Design review of a nanobody against a bacterial DUF4440 domain-containing protein

The nanobody covers a largely helical face of this bacterial DUF4440 domain-containing protein, along with neighboring loops and strands. The surface is mostly polar, with acidic and amide side chains surrounding a few hydrophobic ones.

Target sequence: MELTQYTDEQLWEIGNALMDNLMQASTEIDHQSHVQDFTQRLSDIVQPEYFERVVKKYQQEKGLFTARTPVDIFRRESSVAFVWKQGFSLAKGEFVAEMVMMKVDGRWLVDHAAVF

Starting nanobody: QVQLVESGGALVQPGGSLRLSCAASGFTFSISSMRWYRQAPGKEREWVAAIIRVIGQTTYEDSVKGRFTISRDDARNTVYLQMNSLKPEDTAVYYCAAIVRYRDRGGYILLAGSHWGQGTQVTVSS

Computed backbone of the complex, before any changes:
């Protein structure tokens, strides 16, 4: 119901801004900036040691993020899920980038993010 | 070419206030997310605050929450950091940073990395 006040275009703009931040912070191995908009639940999972291990592994195996192309948006009762195609500099083919955001106490927070 | 110029750093007494400015040019400010970082002598640079484009949502490092306020003025291509109740531990060089986003003809999203200003010195001392 409260999501009905937003157009898909507005939700994409919010989601892309959150994703831009967390992905650039991932590339730079900047944990504080990476989790700045995470829910408490996701922040508890994505601790500095875990974050650094994940980032160093994908950078070694696949390189750096390249183009990200919007695929689709999914409205849930209280959250929005996004899917993109994601490229990497040292890997061929297309990967899936996904993110879930929700509004918590008037703030848009990331509750899930993954690239596979 | 991206340029970020911080200003407003000064020597202030504990408990005082200061407003930092960061003038931006060479990129589309209205679609860029902005951040403040600081670096104290002998310490690593640390994130202080961020403001998400589009909705203006703000986020703060715990030690400055309630004392510092980040804001942006899209008409002037400027981001601000209002610092209240300053403490000696806030002494640092403060840096403005932008995530610059490029878009190609195919609707791709490409990130050009974070761009940084030269910094402005804030000193909180009796």
């Amino acid at each position: 119901m409260e999501l009905t006040q937003y157009t898909d275009e507005q939700l994409w703009e919010i989601g892309n801004a959150l994703m831009d931040n967390l992905m650039q912070a991932s590339t730079e191995i900047d944990h504080q900036s990476h989790v700045q908009d995470f829910t408490q639940r996701l922040s508890d999972i994505v601790q500095p040691e875990y974050f650094e291990r994940v980032v160093k592994k994908y950078q070694q195996e696949k390189g750096l993020f390249t183009a990200r192309t919007p695929v689709d948006i999914f409205r849930r009762e209280s959250s929005v899920a996004f899917v993109w195609k994601q490229g990497f500099s040292l890997a061929k083919g297309e990967f899936v980038a996904e993110m879930v955001m929700m509004k918590v106490d008037g703030r848009w927070l990331v509750d899930h993010a993954a690239v596979f | 070419q991206v340029q970020l110029v911080e200003s407003g750093g000064a020597l202030v007494q504990p408990g005082g206030s200061l407003r930092l400015s960061c003038a931006a040019s060479g990129f589309t400010f209205s679609i860029s997310s902005m951040r403040w970082y600081r670096q104290a002598p002998g310490k690593e640079r640390e994130w202080v605050a961020a403001i998400i484009r589009v909705i203006g949502q703000t986020t703060y490092e715990d030690s400055v929450k309630g004392r510092f306020t980040i804001s942006r003025d899209d008409a002037r291509n400027t981001v601000y950091l209002q610092m209240n109740s300053l403490k000696p531990e806030d002494t640092a060089v403060y840096y403005c940073a932008a995530i610059v986003r490029y878009r190609d003809r195919g609707g791709y999203i490409l990130l050009a990395g974070s761009h940084w200003g030269q910094g402005t010195q804030v000193t909180v001392s009796s």

All structures here are modeled, so every effect on binding is a prediction, not a measurement. Residues are numbered sequentially along each chain, not by an antibody scheme.

Design 1. Against the starting design, aspartate in place of Arg101 is predicted to make a far poorer binder. In CDR3, the arginine forms a salt bridge with Asp20 on the target's helical face. The variant has no reliable bound structure, so its contacts are unknown, but replacing a complementary charge with a second acid plausibly turns attraction into repulsion. Arg101 stays.

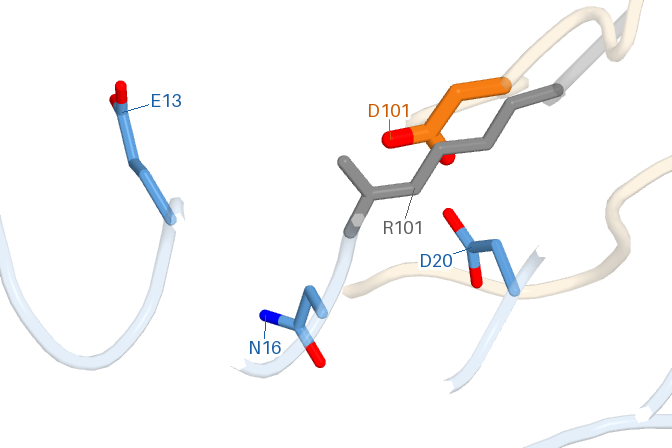
Aspartate in place of Arg101 near target Glu13, Asn16 and Asp20, with the old side chain gray, the new one orange and target residues blue. Here and below, any dashes link polar atoms that lie close in one sampled model; the text follows the consensus of the predictions, so the two can differ.

Design 2. With arginine in place of Ile99 and asparagine in place of Ile109, predicted target engagement falls sharply. Both isoleucines belong to CDR3: Ile99 rests against target Asn21 and Gln24, while Ile109 lies against target Asn16 and Arg68 and pairs backbones with the latter. The variant cannot be placed with confidence. Losing nonpolar packing may be the cost, though neither swap is tested alone. Both are dropped.

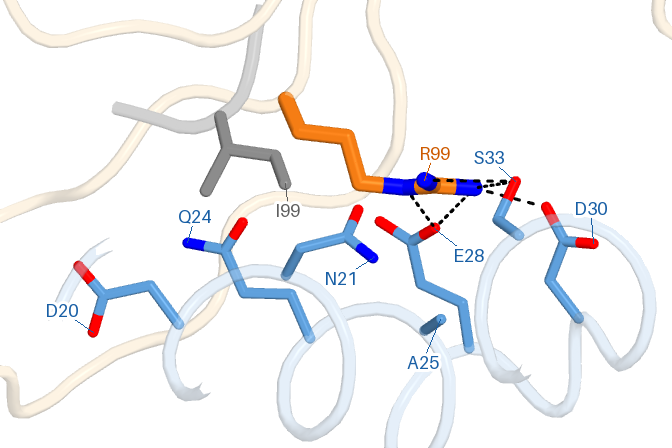
Arginine in place of Ile99, with target residues including Asn21, Gln24 and Glu28.

Design 3. With lysine in place of Arg35, predicted affinity comes out ahead of the starting design. This CDR1 position keeps its hydrogen bond to target Asn21 and adds one to target Ser33. That serine gives up its bond with binder Tyr37 and gains contact with binder Trp47. Lysine's compact charged tip may fit this polar site better than arginine's broad guanidinium. This becomes the best design so far.

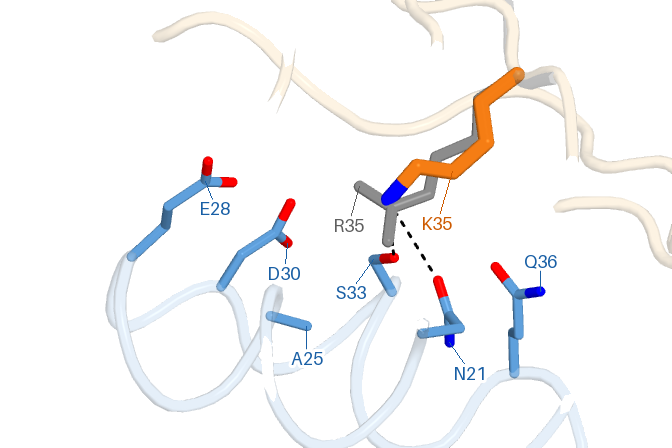
Lysine in place of Arg35, with target residues including Asn21, Glu28 and Ser33.

Design 4. Introducing valine in place of Ala50 and arginine in place of Gly113 greatly lowers predicted affinity. Valine firms up a marginal CDR2 contact with target Gln36, while the CDR3 arginine only grazes target Gln24. Binder Ile109 and Leu111 lose their packing against target Arg68 and Gln24, respectively, and binder Arg101 comes close to the like charge of target Arg68. This suggests a disturbed CDR3, and neither swap is kept.

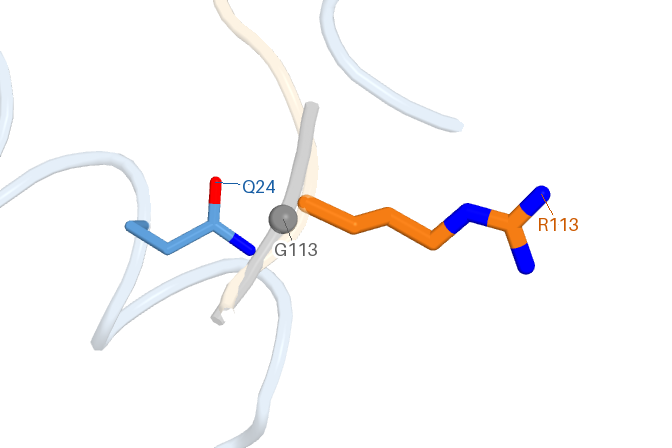
Arginine in place of Gly113, beside target Gln24.

Design 5. With asparagine in place of Gln57 and lysine in place of Ser114, the nanobody is expected to end up binding far worse. The shorter CDR2 amide still bonds to the backbone of target Trp108 but no longer lies against that residue or Arg107. In CDR3, lysine trades serine's hydrogen bonds to target Glu28 for packing and a salt bridge. The new charge pair apparently cannot offset the losses, and both swaps are dropped.

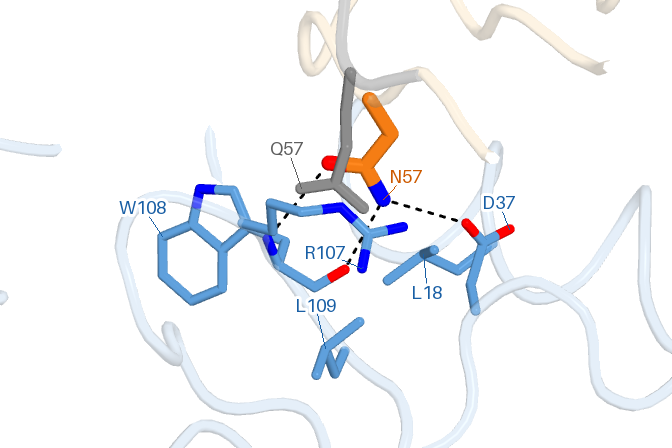
Asparagine in place of Gln57, with target residues including Asp37, Arg107 and Trp108.

Design 6. Proline in place of Thr58, together with valine in place of Leu111, is predicted to strongly disfavor complex formation. Proline preserves the CDR2 backbone hydrogen bond to target Arg107, and the shorter valine in CDR3 reaches target Asp20 but not Gln24. Binder Ile109 loses its packing with target Arg68, while binder Arg53 gains a salt bridge to target Glu13. Backbone strain from proline or a poor fit of branched valine could be responsible. Neither is kept.

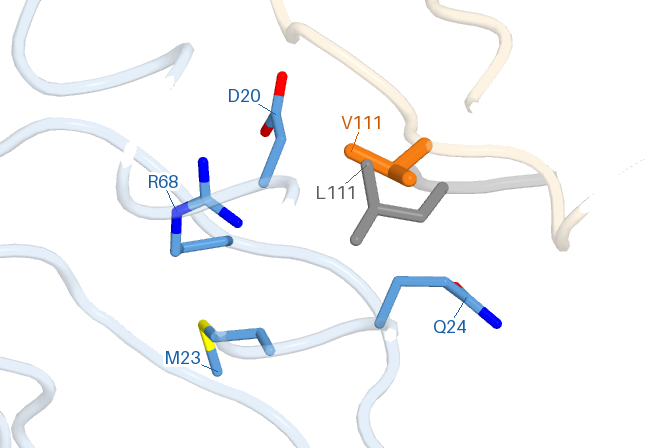
Valine in place of Leu111, near target Asp20, Met23, Gln24 and Arg68.

Design 7. Against the best design so far, glutamate in place of both Arg101 and Gly113 is predicted to make a far poorer binder. No dependable bound structure emerges. Beforehand, Arg101 pairs with target Asp20 and Gly113 skims target Gln24 and Glu28, so both new acids would sit near target acids. Repulsion is a reasonable inference, consistent with design 1, and the swaps are discarded.

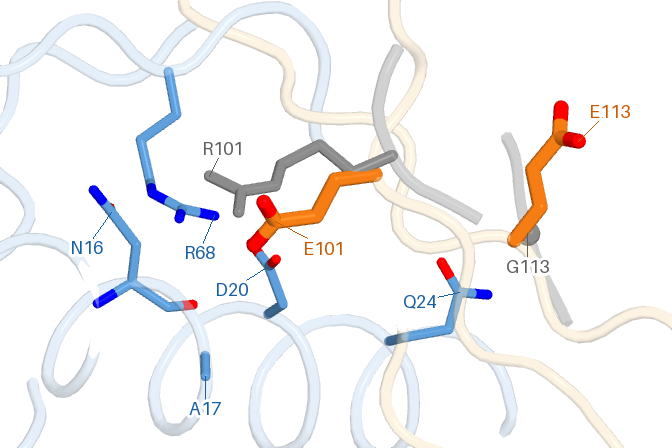
Glutamate in place of Arg101 and Gly113, overlaid on the earlier design's pose near target residues including Asp20, Gln24 and Arg68.

Design 8. With histidine in place of Thr59 and glutamate in place of Gly107, modeled target engagement is much reduced. In CDR2, histidine retains threonine's hydrogen bonds to target Asp37 and Arg107 and adds one to the backbone of target Gln36. The CDR3 glutamate, like the glycine, remains peripheral, near target Pro70. Binder Tyr37 regains its bond to target Ser33, but binder Trp47 and Gln57 lose packing with target Ser33 and Trp108, respectively. These mixed changes do not explain so large a drop. Neither swap stays.

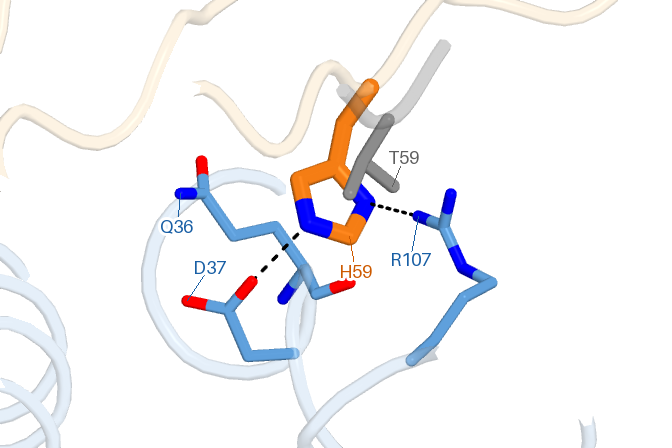
Histidine in place of Thr59, near target Gln36, Asp37 and Arg107.

Design 9. With tyrosine in place of Arg53 and glycine in place of Asp104, computed affinity comes out ahead. Tyrosine keeps the CDR2 contact with target Ala17 and adds a hydrogen bond to target Glu13. Position 104 in CDR3 makes no lasting contact either way, although glycine removes a negative charge and may relax the loop. Either swap could supply the gain, and both join Lys35 in the best design so far.

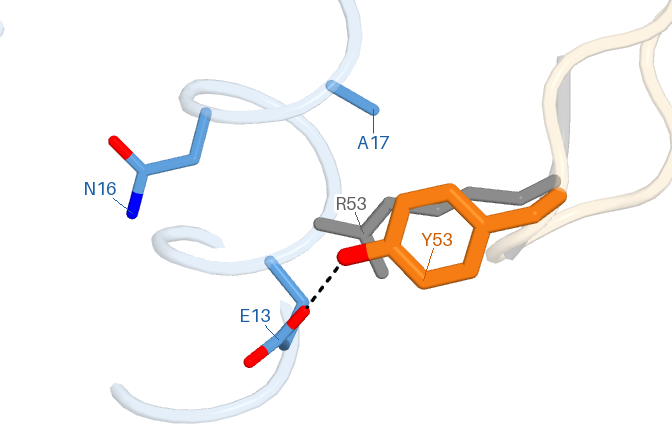
Tyrosine in place of Arg53, near target Glu13, Asn16 and Ala17.

Design 10. Introducing glutamate in place of Gly106 keeps predicted affinity about the same. The CDR3 glycine only brushes target Thr69, and glutamate finds no steady partner, probably leaving its charge in solvent. Binder Trp47 loses a backbone hydrogen bond to target Gln32 at little apparent cost. The swap is not carried forward.

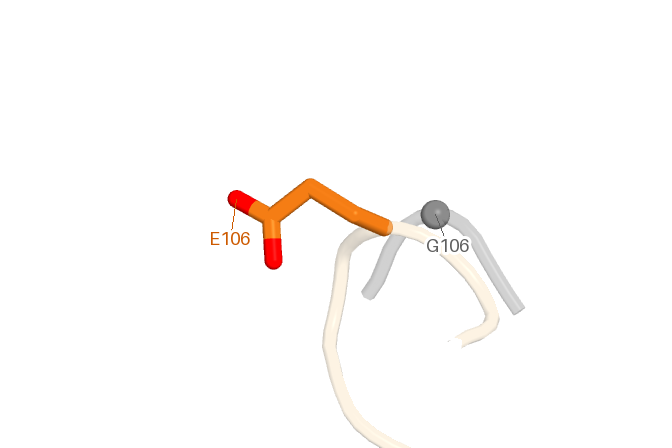
Glutamate in place of Gly106, with no target residue near enough to show.

Design 11. With proline in place of Leu111 and asparagine in place of Gly113, the nanobody is expected to bind about as well as before. Position 111 moves from target Asp20 and Gln24 to Thr66, and asparagine hardly reaches target Gln24. Binder Leu110 loses target Thr66, Ile99 loses target Asn21, and Ser114 loses its backbone bond to target Glu28. This stretch of CDR3 seems able to settle in another arrangement. Neither swap is adopted.

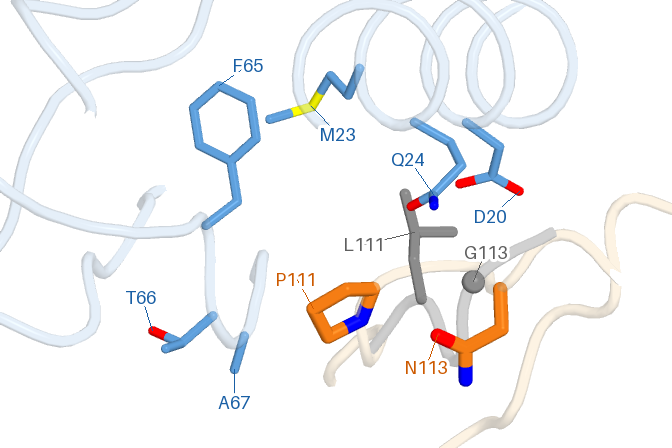
Proline in place of Leu111 and asparagine in place of Gly113, with target residues including Asp20, Gln24 and Thr66.

Design 12. Arginine in place of Val54, together with leucine in place of Ser114, is predicted to disfavor complex formation. In CDR2, arginine adds a salt bridge to target Glu13 but gives up valine's contact with target Ile14. Leucine lies against target Gln24 and Glu28 without serine's hydrogen bonds to the acid. Binder Trp47 also loses hydrogen bonds, and binder Tyr108 leaves target Ala67. As in design 5, removing the serine may contribute. Both swaps are dropped.

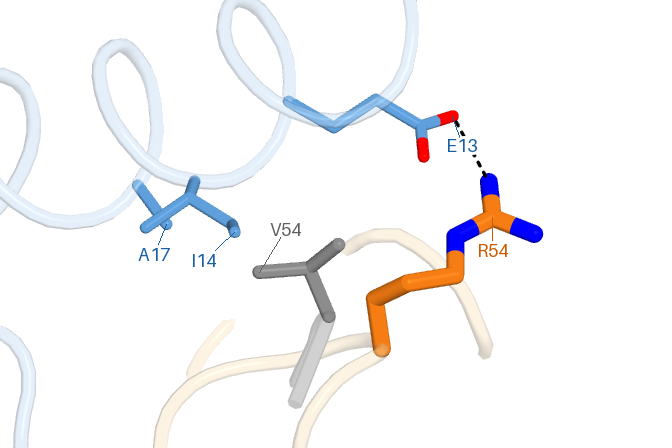
Arginine in place of Val54, near target Glu13, Ile14 and Ala17.

Design 13. Against the best design so far, proline in place of Tyr53 and glutamate in place of Ile109 are predicted to leave binding roughly unchanged. Proline loses the bond to target Glu13 but still meets target Ala17, now joined by binder Ile52. Glutamate gives up isoleucine's contacts with target Asn16 and Arg68, and contacts with target Ile14, Gln32 and Ala67 are lost elsewhere. The tolerance is hard to explain, but it points to position 99 as the likelier problem in design 2. Neither swap is kept.

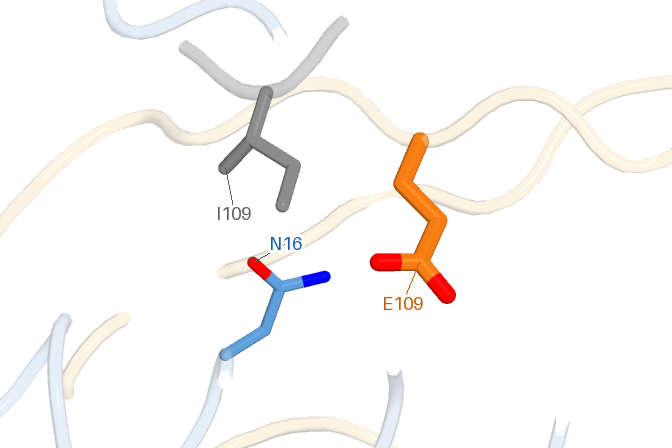
Glutamate in place of Ile109 near target Asn16, with the old binder overlaid on the new pose.

Design 14. With arginine in place of Lys35, predicted target engagement is reduced. Lysine at this stage hydrogen bonds to target Ser33. Arginine only rests against that serine, instead bonding to target Asn21 and forming a salt bridge with target Glu28. Binder Tyr37 takes over the serine bond and loses packing with target Asp30. This single swap mirrors design 3, suggesting that fit here outweighs an extra salt bridge. Lys35 stays.

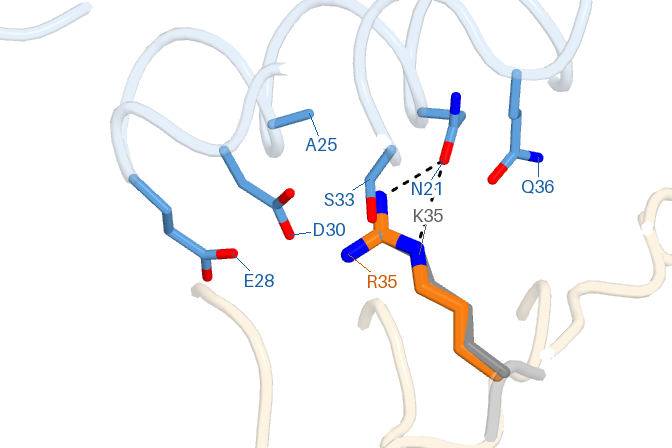
Arginine in place of Lys35, with target residues including Asn21, Glu28, Asp30 and Ser33.

Design 15. With isoleucine in place of binder Ser33 and leucine in place of Ala112, predicted affinity comes out ahead. The CDR1 isoleucine reaches target Asn21, where serine has no steady contact, while position 112 in CDR3 has none before or after. Binder Ser32 now bonds to target Asp20, and binder Leu111 meets target Met23, although some packing with target Ile14, Ala17 and Asp30 is lost. Closer coverage of the helix may explain the gain, but neither swap is isolated. Both are kept.

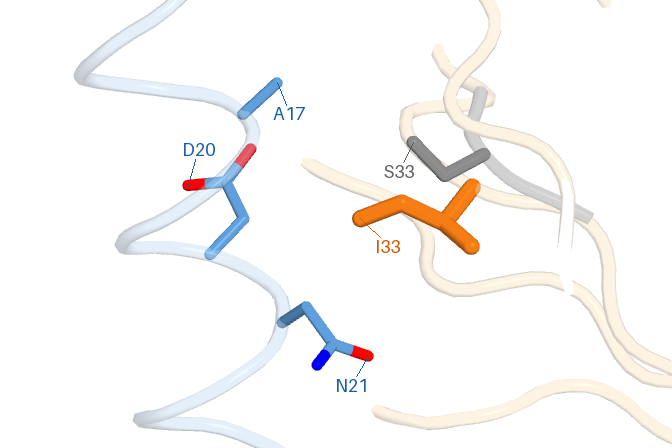
Isoleucine in place of binder Ser33, near target Ala17, Asp20 and Asn21.

Design 15 is the best overall and is predicted to bind far better than the start, with a confidently modeled interface. It carries Ile33, Lys35, Tyr53, Gly104 and Leu112.

Final sequence: QVQLVESGGALVQPGGSLRLSCAASGFTFSISIMKWYRQAPGKEREWVAAIIYVIGQTTYEDSVKGRFTISRDDARNTVYLQMNSLKPEDTAVYYCAAIVRYRGRGGYILLLGSHWGQGTQVTVSS

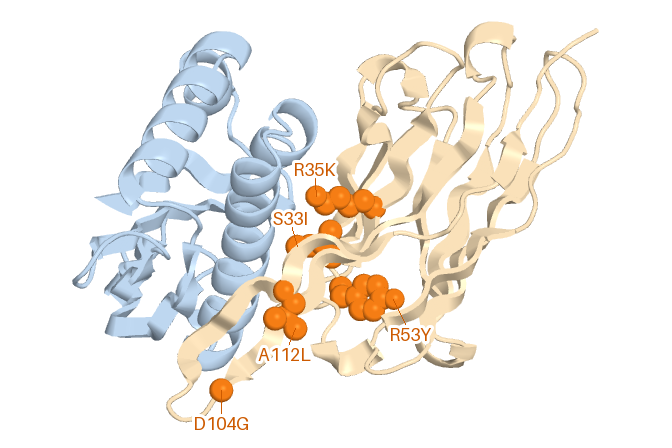
The final complex, with the target pale blue, the binder pale orange and side chains that differ from the start as orange spheres.

The predictions most clearly favor two positive side chains on the binder: arginine at 101, facing target Asp20, and lysine rather than arginine at 35, bonding to target Asn21 and Ser33. Paired swaps give more tentative support to isoleucines at 33 and 99 against target Asn21, glutamine at 57 along target Arg107 and Trp108, threonines at 58 and 59 beside target Arg107, and a small hydrogen-bonding serine at 114 for target Glu28. Binder positions 53, 106, 109 and 111 tolerate some change. The predictions argue against an acid at 101, and against trading existing packing or hydrogen bonds for a new salt bridge simply because the target offers an acid nearby.